The target is an HPr domain-containing protein from Bacillus taeanensis, and the sequence shown may be one domain of it: MVYPKFKEEIKMKLEKHFVISEGFYTNRVFDFITLSKSVTSTITFYKDNMKANGKDMVRMMSLFLIVKKGDLISITAEGPNADAVLEEIITL
The starting binder is a nanobody of 116 residues, numbered here sequentially along the chain: QVQLQESGGGLVQAGGSLRLSCAASGNIFSIKFMGWYRQAPGKEREFVAGIVGDDILYADSVKGRFTISRDNAKNTVYLQMNSLKPEDTAVYYCAAFSESTGKAYWGQGTQVTVSS

Modelled complex:
């Protein structure tokens, strides 16, 4: 029997950051969108004052087509398995 | 492979209008996103407007002044730029993203110069 606390923690909003590396390729944004569509968690990407729901193609493209090495990207996840989803996104 | 060609740039007075065009050719069936970006001298390239199907997004700095549209029969996206300001001066780049290749494609750019 799983205690309610684990379900409440799963519903919490989690945040991670990553810095765009020299090896970042635009096709990685497609992987982010695909992963975001495959999970029930709400995944949101942030750069500067822009934000994009990971399922939203027009916003994700607007944000990611112009990223460059050294840019800081923040990601939030809310919902079931948010921590595992964030770890998968970071390792993409 | 996809090729993008911008046209319609030029010199215009502040308050004036220009219409940019971006024609896509090549393997175009999987293009889902098309958009406009711009880069002023000494500045980083920035998002202007984008379109995926019926979903449209504008940068805050151009909302109400610029309109993006797409002619699917011609595989062409347009940017109608009204009430132009000197700060709109930049090279405007068309971009497209192909779902099937996972790649972005860029045009060579077209210069827009807005004089005061």
């Amino acid at each position: 029997m799983v205690y309610p606390k684990f379900k409440e923690e799963i519903k919490m909003k989690l945040e991670k950051h990553f810095v765009i590396s020299e090896g970042f390729y635009t096709n990685r944004v497609f992987d982010f969108i695909t992963l975001s569509k495959s999970v029930t968690s709400t995944i949101t990407f942030y750069k500067d004052n822009m934000k994009a729901n990971g399922k939203d193609m027009v916003r994700m493209m607007s944000l990611f087509l112009i990223v460059k090495k050294g840019d800081l990207i923040s990601i939030t996840a809310e919902g079931p398995n948010a921590d595992a989803v964030l770890e998968e996104i970071i390792t993409l | 492979q996809v090729q993008l060609q911008e046209s319609g740039g030029g010199l215009v007075q502040a308050g004036g209008s220009l219409r940019l065009s971006c024609a896509a050719s090549g393997n175009i069936f999987s293009i889902k996103f098309m958009g406009w970006y711009r880069q002023a001298p000494g500045k980083e390239r920035e998002f202007v407007a984008g379109i995926v199907g019926d979903d449209i997004l504008y940068a805050d700095s151009v909302k109400g002044r610029f309109t993006i549209s797409r002619d699917n029969a011609k595989n062409t996206v347009y940017l109608q730029m009204n009430s132009l300001k000197p700060e709109d001066t930049a090279v405007y780049y068309c971009a497209a993203f192909s779902e099937s290749t996972g790649k972005a494609y860029w045009g060579q750019g077209t210069q827009v110069t807005v004089s005061s």

In the starting model, the nanobody covers a largely greasy patch of the target, formed by the helix residues Thr26, Phe30, Met57, Val58, Met61 and Leu65 and their neighbours. Binder residues Lys32 and Phe33 (CDR1), Val52, Asp55 and Leu57 (CDR2) and Phe97, Glu99 and Ala104 (CDR3) line this patch. At its edge, the framework residue Glu44 forms a salt bridge with the target's Lys68. Every structure and every effect reported here is computed, resting on how a structure prediction model rates the interface, and none is measured. Each variant is compared with the template, the best design so far, which at first is the starting binder.

The first variant is p.Phe33Ile/p.Gly50Arg. Binding to the target under this pair is predicted to be severely impaired, and the template stays as it is. In the template, Phe33 lies against the target's Val58, Met61 and Leu65, while Gly50, in CDR2, only grazes Val58. The model does not place the variant reliably, so its new contacts cannot be read. Ile33 lacks an aromatic ring and Arg50 brings bulk and charge; either may contribute.

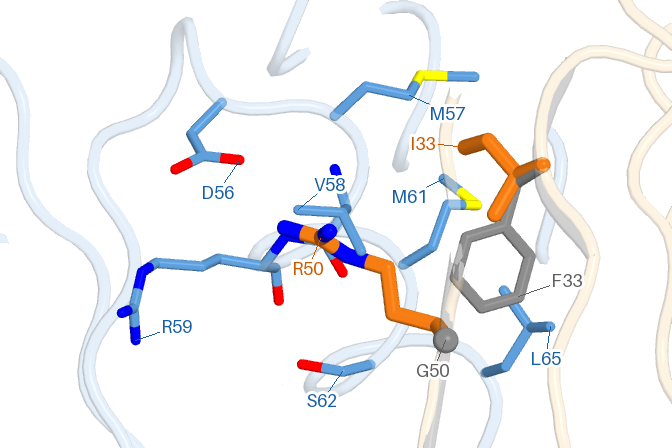
Close-up of p.Phe33Ile/p.Gly50Arg laid onto the earlier design's pose, with old side chains gray, new ones orange and target residues, including Val58, Met61 and Leu65, blue. Dashes in these pictures mark polar contacts in a single prediction; the text goes by what most predictions agree on, which may be fewer bonds.

The next variant is p.Phe33Leu/p.Leu57Phe. Provided both edits are present, the binder's hold on the target is predicted to loosen greatly, and neither is kept. Leu57, in CDR2, covers the target's Val58 and Arg59 in the template. Again the predicted placement is too uncertain to show what replaces these contacts. Leu33 stays greasy but loses the ring, a possible reason, though the larger Phe57 cannot be excluded.

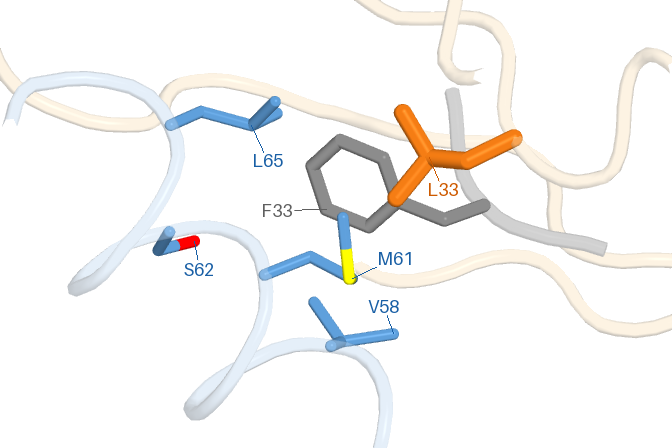
Close-up of p.Phe33Leu beside the target's Val58, Met61, Ser62 and Leu65.

The variant p.Lys32Ile/p.Ile51Phe moves to the neighbouring CDR1 position and to CDR2. Following this pair, the binder is predicted to bind the target far more weakly, so the template is retained. Lys32 rests on the target's Met57, and Ile51 makes only marginal contact with Val58. The variant's pose is not dependable, and the contacts do not say which edit does the harm.

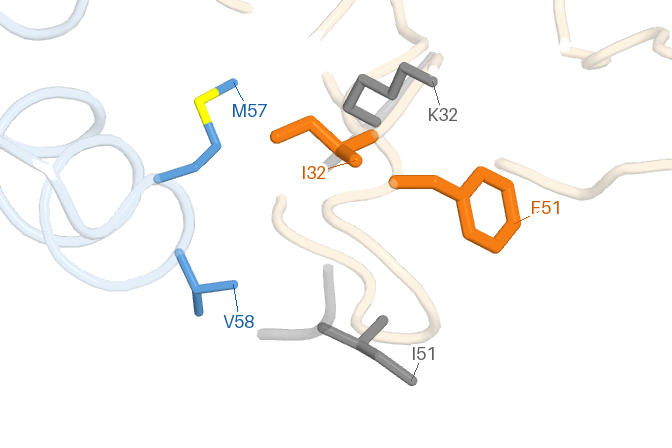
Close-up of p.Lys32Ile/p.Ile51Phe beside the target's Met57 and Val58.

The variant p.Phe33Gln/p.Gly102Gln places glutamine in both CDR1 and CDR3. Binding to the target under this pair is predicted to be severely impaired, and both edits are dropped. Phe33 has its contacts with Val58, Met61 and Leu65, while Gly102 lightly touches the target's Thr26 and Asn27. No trustworthy arrangement emerges for the variant. A polar Gln33 is probably a poor substitute for phenylalanine against greasy residues, but the effect of Gln102 is not separated.

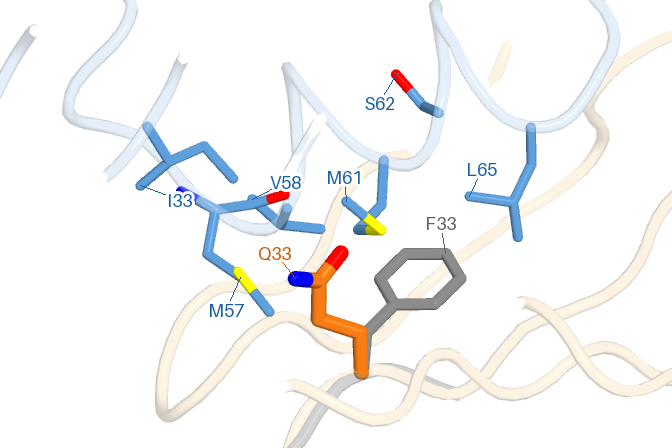
Close-up of p.Phe33Gln laid onto the earlier design's pose, near the target's Val58, Met61, Ser62 and Leu65.

The variant p.Lys32Leu is a single edit. Provided it is present, the binder's hold on the target is predicted to tighten, and it becomes part of the template. Lys32 touches only the target's Met57; Leu32 covers both Met57 and Phe30. The framework residue Phe47 also gains contact with the target's Met50. An uncharged, greasy side chain plausibly suits these neighbours better than a charged lysine.

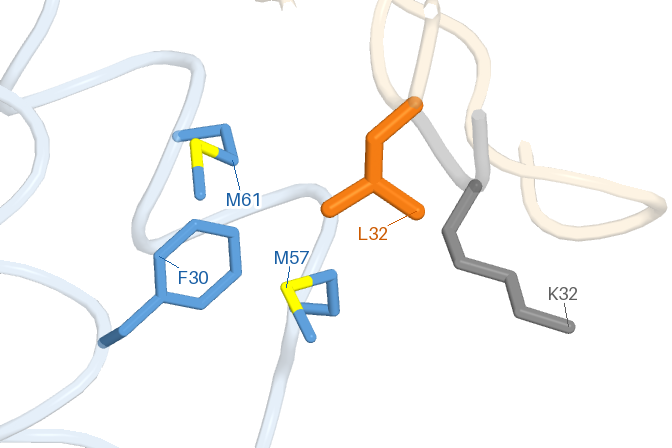
Close-up of p.Lys32Leu beside the target's Phe30, Met57 and Met61.

The variant p.Gly102Glu tests one CDR3 position on the new template. Following this edit, the binder is predicted to bind the target far more weakly, and the template keeps Gly102. There, Gly102 shares a backbone-to-backbone hydrogen bond with the target's Asn27. The variant's position is left unresolved by the model, so the fate of that bond is unknown. The bulk and negative charge of glutamate, where glycine has no side chain, are the likely difficulty.

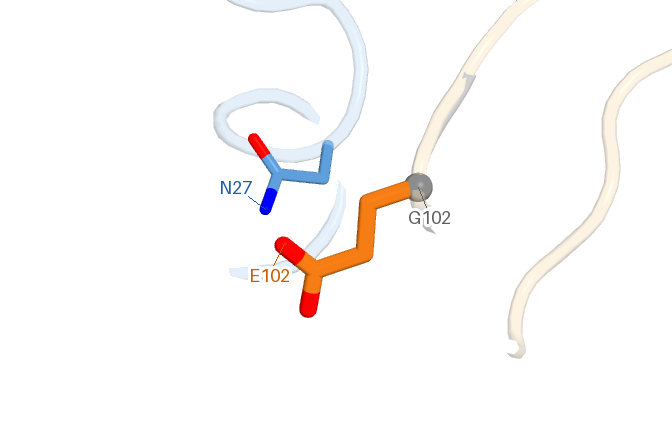
Close-up of p.Gly102Glu laid onto the earlier design's pose, beside the target's Asn27.

The variant p.Phe33Met/p.Phe97Met exchanges two aromatic residues for methionine. Binding to the target under this pair is predicted to be severely impaired, and neither edit is carried forward. In the current template, Phe33 meets the target's Met61, Ser62 and Leu65, and Phe97, in CDR3, covers Thr26, Asn27, Phe30, Met61 and Leu65. The variant has no reliable pose. Methionine is greasy but not aromatic, so losing both rings may matter; the pair does not show which loss weighs more.

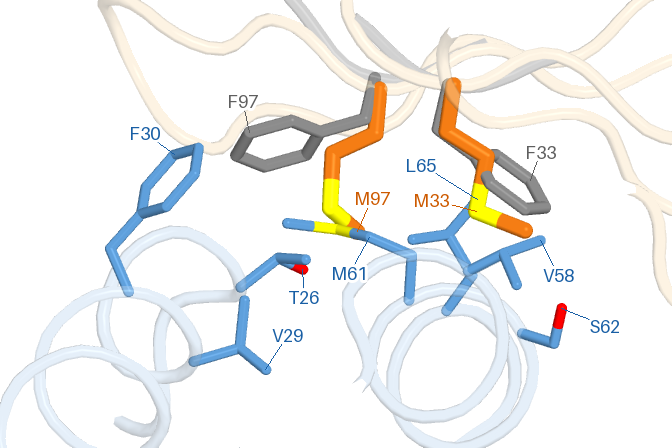
Close-up of p.Phe33Met/p.Phe97Met laid onto the earlier design's pose, near the target's Thr26, Phe30, Met61 and Leu65.

The variant p.Phe97Trp/p.Gly102Leu adds bulk at two CDR3 positions. Provided both edits are present, the binder's hold on the target is predicted to stay about the same, and the template is not replaced. Trp97 keeps Phe30, Met61 and Leu65 and forms a hydrogen bond to the target's Thr26. Leu102 lies against Asn27, and its backbone bonds to Thr26 in place of the earlier bond with Asn27. Binder residue Glu99, however, loses Phe30. These gains and losses may roughly cancel.

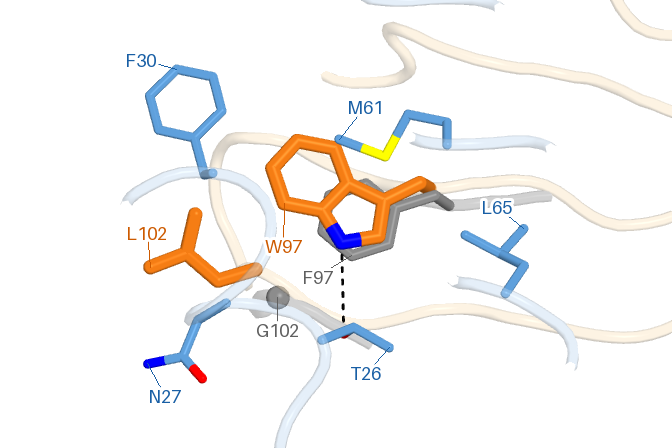
Close-up of p.Phe97Trp/p.Gly102Leu beside the target's Thr26, Asn27, Phe30, Met61 and Leu65.

The variant p.Leu32Tyr/p.Phe97Leu alters CDR1 and CDR3 together. Following this pair, the binder is predicted to bind the target far more weakly, and the template keeps Leu32 and Phe97. Tyr32 merely skims the target's Met57 and no longer reaches Phe30. Leu97 retains Thr26, Phe30 and Met61 but gives up Asn27 and Leu65. Elsewhere, Ala104 loses Leu65 and Trp106 loses Ile66. This thinner greasy contact is consistent with the result, though the two edits' shares are unknown.

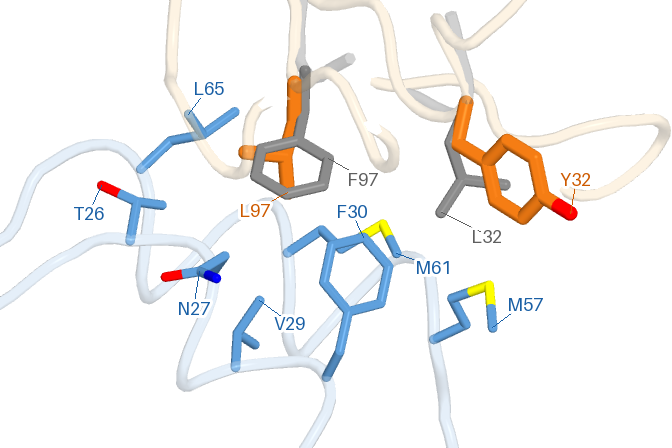
Close-up of p.Leu32Tyr/p.Phe97Leu beside the target's Thr26, Phe30, Met57, Met61 and Leu65.

The variant p.Gly50Gln/p.Gly102Ser gives side chains to two glycine positions. Binding to the target under this pair is predicted to be severely impaired, and both glycines remain in the template. Gly50 is only in slight contact with the target's Val58, while Gly102 has its backbone bond with Asn27. With no firm placement for the variant, the contacts cannot explain the loss or assign it to either edit.

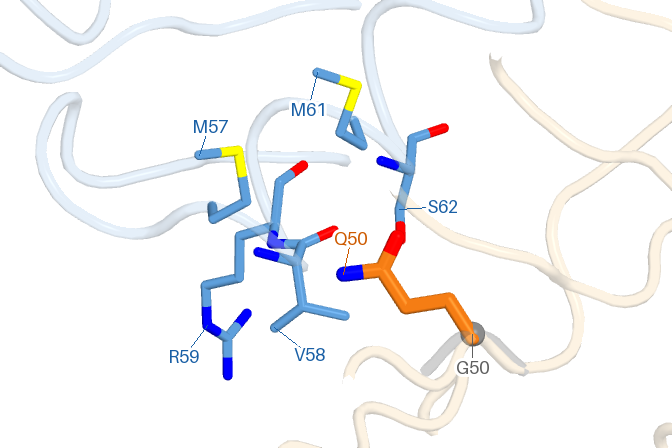
Close-up of p.Gly50Gln laid onto the earlier design's pose, near the target's Met57, Val58, Arg59, Met61 and Ser62.

The variant p.Phe33His/p.Gly50Val returns to positions 33 and 50. Provided both edits are present, the binder's hold on the target is predicted to loosen greatly, so they are discarded. Phe33 still covers the target's Met61, Ser62 and Leu65 in the template, and Gly50 stays at the margin of Val58. The variant's interface is not confidently modelled. His33 is aromatic but more polar than phenylalanine, which may suit this greasy surface less; Val50 could also contribute.

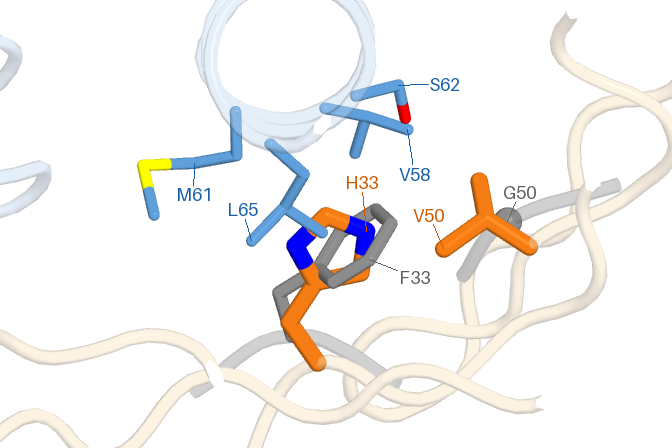
Close-up of p.Phe33His/p.Gly50Val beside the target's Val58, Met61, Ser62 and Leu65.

The variant p.Asp55Val/p.Gly102His pairs a CDR2 edit with one in CDR3. Following this pair, the binder is predicted to bind the target far more weakly, and the template stands. Val55 touches the target's Val58, just as Asp55 does, but His102 turns to Phe30 in place of the backbone bond with Asn27. The whole pose shifts. Phe47 gains Leu65 and Ile66, and Val52 gains Met61, yet Leu32 loses Phe30, Phe33 loses Ser62, and Tyr37 loses its hydrogen bond to the backbone of Ser62. The new greasy contacts evidently do not compensate, and neither edit can be blamed alone.

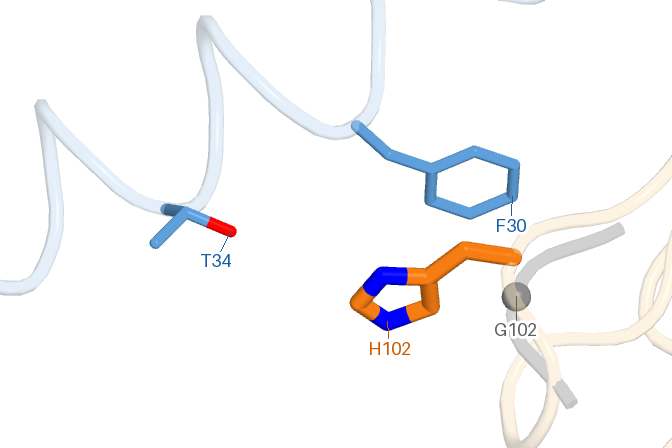
Close-up of p.Gly102His with the old binder laid onto the new pose, near the target's Phe30 and Thr34.

The variant p.Phe33Asn/p.Ala95Leu changes the CDR1 aromatic and a small CDR3 residue. Binding to the target under this pair is predicted to be severely impaired, and neither edit enters the template. Phe33 contacts the target's Met61, Ser62 and Leu65, while Ala95 scarcely meets Leu65. The variant's pose is again undefined. Asn33 is small and polar where its surroundings are mostly greasy, a likely handicap, though the added bulk of Leu95 is not ruled out.

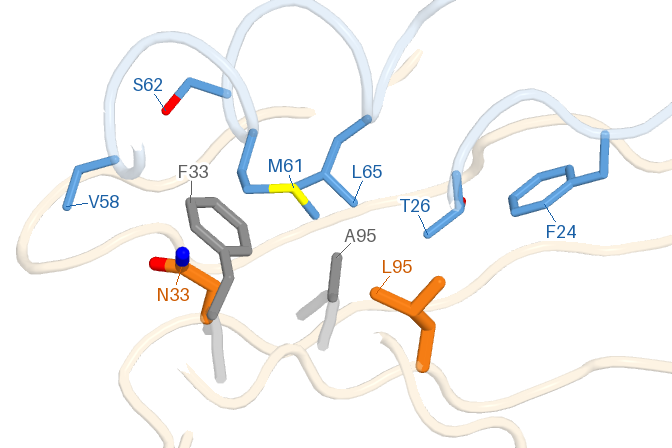
Close-up of p.Phe33Asn/p.Ala95Leu beside the target's Phe24, Thr26, Met61, Ser62 and Leu65.

The variant p.Val52Leu/p.Gly102Asn combines a CDR2 edit with one in CDR3. Provided both edits are present, the binder's hold on the target is predicted to tighten, and both join the template. Leu52 covers the target's Met57 and Val58, exactly as Val52 does. Asn102 lies against Asn27 but no longer shares the backbone bond, and Phe97 exchanges Asn27 for Val29. These contacts alone do not account for the gain, nor do they show which edit supplies it.

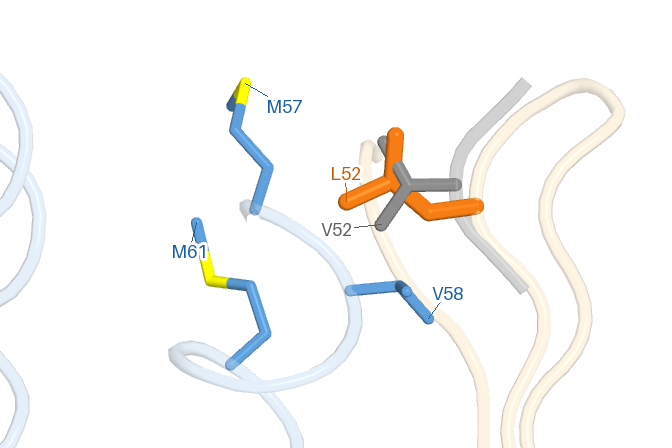
Close-up of p.Val52Leu beside the target's Met57, Val58 and Met61.

The variant p.Phe97Ile is a single CDR3 edit. Following it, the binder is predicted to bind the target about as strongly as before, and the template keeps Phe97. Ile97 holds the target's Thr26, Phe30, Met61 and Leu65, losing only Val29. Leu32 and Leu52 each gain Met61, and Ala95 gains Leu65 while Ala104 loses it. A greasy side chain without a ring seems sufficient here, probably because most of the contact survives.

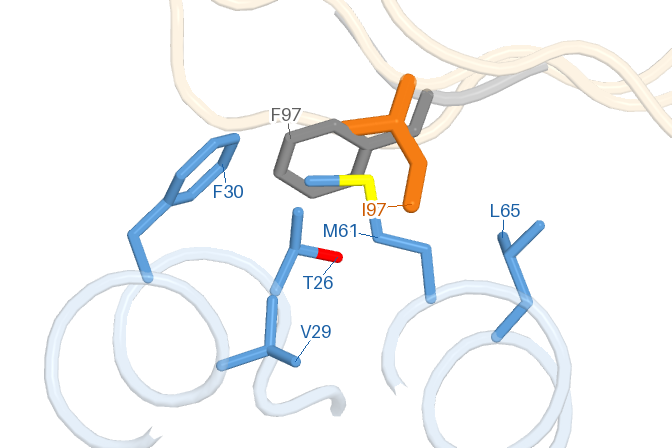
Close-up of p.Phe97Ile beside the target's Thr26, Val29, Phe30, Met61 and Leu65.

The variant p.Phe33Tyr/p.Phe97Pro edits CDR1 and CDR3 at once. Binding to the target under this pair is predicted to be improved, and both edits are carried forward. Tyr33 keeps all of Phe33's contacts, with Val58, Met61, Ser62 and Leu65, and adds a hydrogen bond to Ser62. Pro97 touches only Phe24 and Leu65, a smaller footprint than Phe97 has. Around it, however, the backbone of Ser98 bonds to the target's Thr26, and Asn102 gains Tyr25 and a backbone-to-backbone bond with Thr26. Leu32 loses Phe30. The new hydrogen bonds may outweigh the lost packing, but the edits' separate effects are unknown.

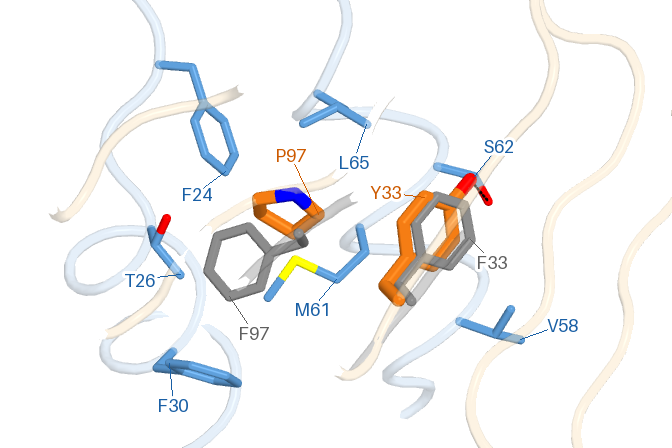
Close-up of p.Phe33Tyr/p.Phe97Pro beside the target's Phe24, Thr26, Phe30, Met61, Ser62 and Leu65.

The variant p.Ala104Gln enlarges a small residue late in CDR3. Provided this edit is present, the binder's hold on the target is predicted to loosen, and Ala104 stays. Gln104 keeps Ala104's contacts with the target's Phe24 and Leu65 and even adds a hydrogen bond to the backbone of Leu65. Meanwhile Pro97 loses Phe24, and Asn102 loses its backbone-to-backbone bond with Thr26. The longer, polar side chain possibly disturbs its neighbours more than its own new bond repays.

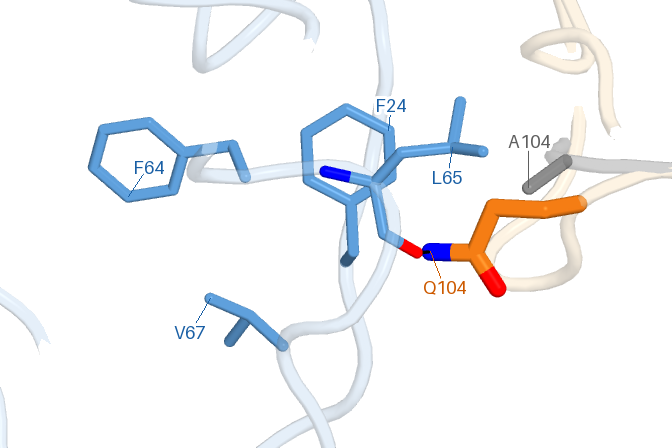
Close-up of p.Ala104Gln beside the target's Phe24, Phe64, Leu65 and Val67.

The variant p.Ala104Asp places a charge at the same position. Following this edit, the binder is predicted to bind the target far more weakly, and the template is unchanged. Asp104 forms a hydrogen bond to the target's Thr26 and keeps Leu65, but gives up Phe24. Pro97 also loses Phe24, and Asn102 loses both its backbone-to-backbone bond with Thr26 and its side chain's bond to the Thr26 backbone. A negative charge beside greasy Phe24 and Leu65 is a likely liability.

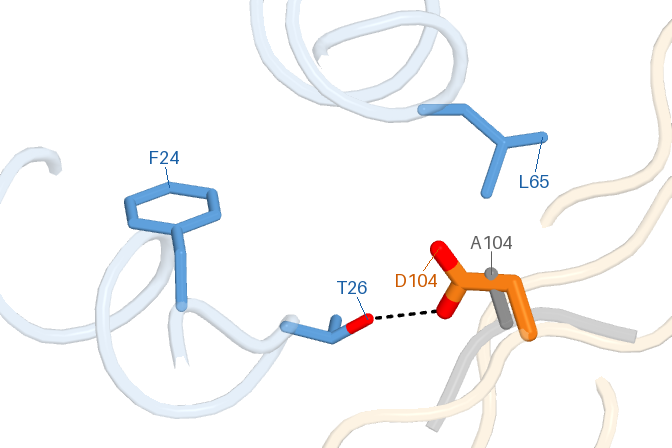
Close-up of p.Ala104Asp beside the target's Phe24, Thr26 and Leu65.

The variant p.Tyr33Ile/p.Ile51Val trims two binder side chains. Binding to the target under this pair is predicted to be severely impaired, and the template remains in place. Tyr33 spans the target's Val58, Met61, Ser62 and Leu65 and bonds to Ser62, whereas Ile51 is peripheral to Val58. The model offers no settled pose for the variant. Isoleucine can supply neither the ring nor the hydrogen bond of Tyr33, which may explain much of the loss, although Val51 is not tested separately.

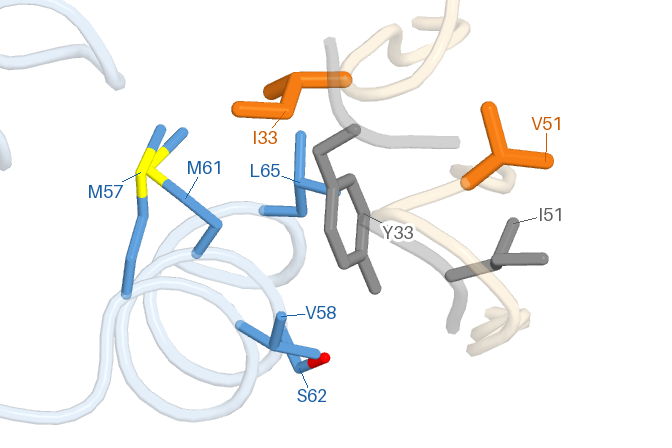
Close-up of p.Tyr33Ile/p.Ile51Val beside the target's Met57, Val58, Met61, Ser62 and Leu65.

The best design overall is therefore the template carrying p.Lys32Leu/p.Phe33Tyr/p.Val52Leu/p.Phe97Pro/p.Gly102Asn, predicted to bind far more strongly than the starting binder: QVQLQESGGGLVQAGGSLRLSCAASGNIFSILYMGWYRQAPGKEREFVAGILGDDILYADSVKGRFTISRDNAKNTVYLQMNSLKPEDTAVYYCAAPSESTNKAYWGQGTQVTVSS

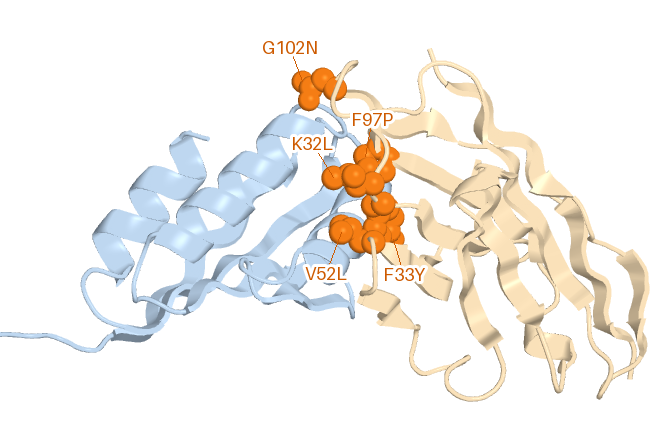
The whole final complex, with the target in pale blue, the binder in pale orange and the side chains that differ from the start as orange spheres.

What the predictions favor for this target is a greasy centre with hydrogen bonds at its rim. At position 32, leucine is the clearest gain, since it is tested alone, resting on the target's Met57. Position 33 appears to want a phenylalanine or tyrosine ring over Val58, Met61, Ser62 and Leu65; every other residue tried there fares far worse, though always alongside a second edit. Leucine at 52 and asparagine at 102 come in together, so their credit is shared. In the final model, Asn102 bonds to the target's Thr26 and Asn27, whereas glutamate alone at 102 is strongly disfavored. Position 97 is more tolerant: isoleucine alone roughly holds, and proline is favored together with Tyr33. Position 104 favors small alanine beside Phe24 and Leu65; glutamine costs binding and aspartate costs more. The framework contributes through Tyr37, which bonds to the backbone of Ser62, and Glu44, which pairs with Lys68; neither is varied here, so their importance is inferred from contacts alone. The predictions give no support for replacing Gly50 or Ile51, although each is changed only in company. Above all, they advise against placing charge within the greasy patch, and against judging an edit by its own new contacts without checking what its neighbours lose.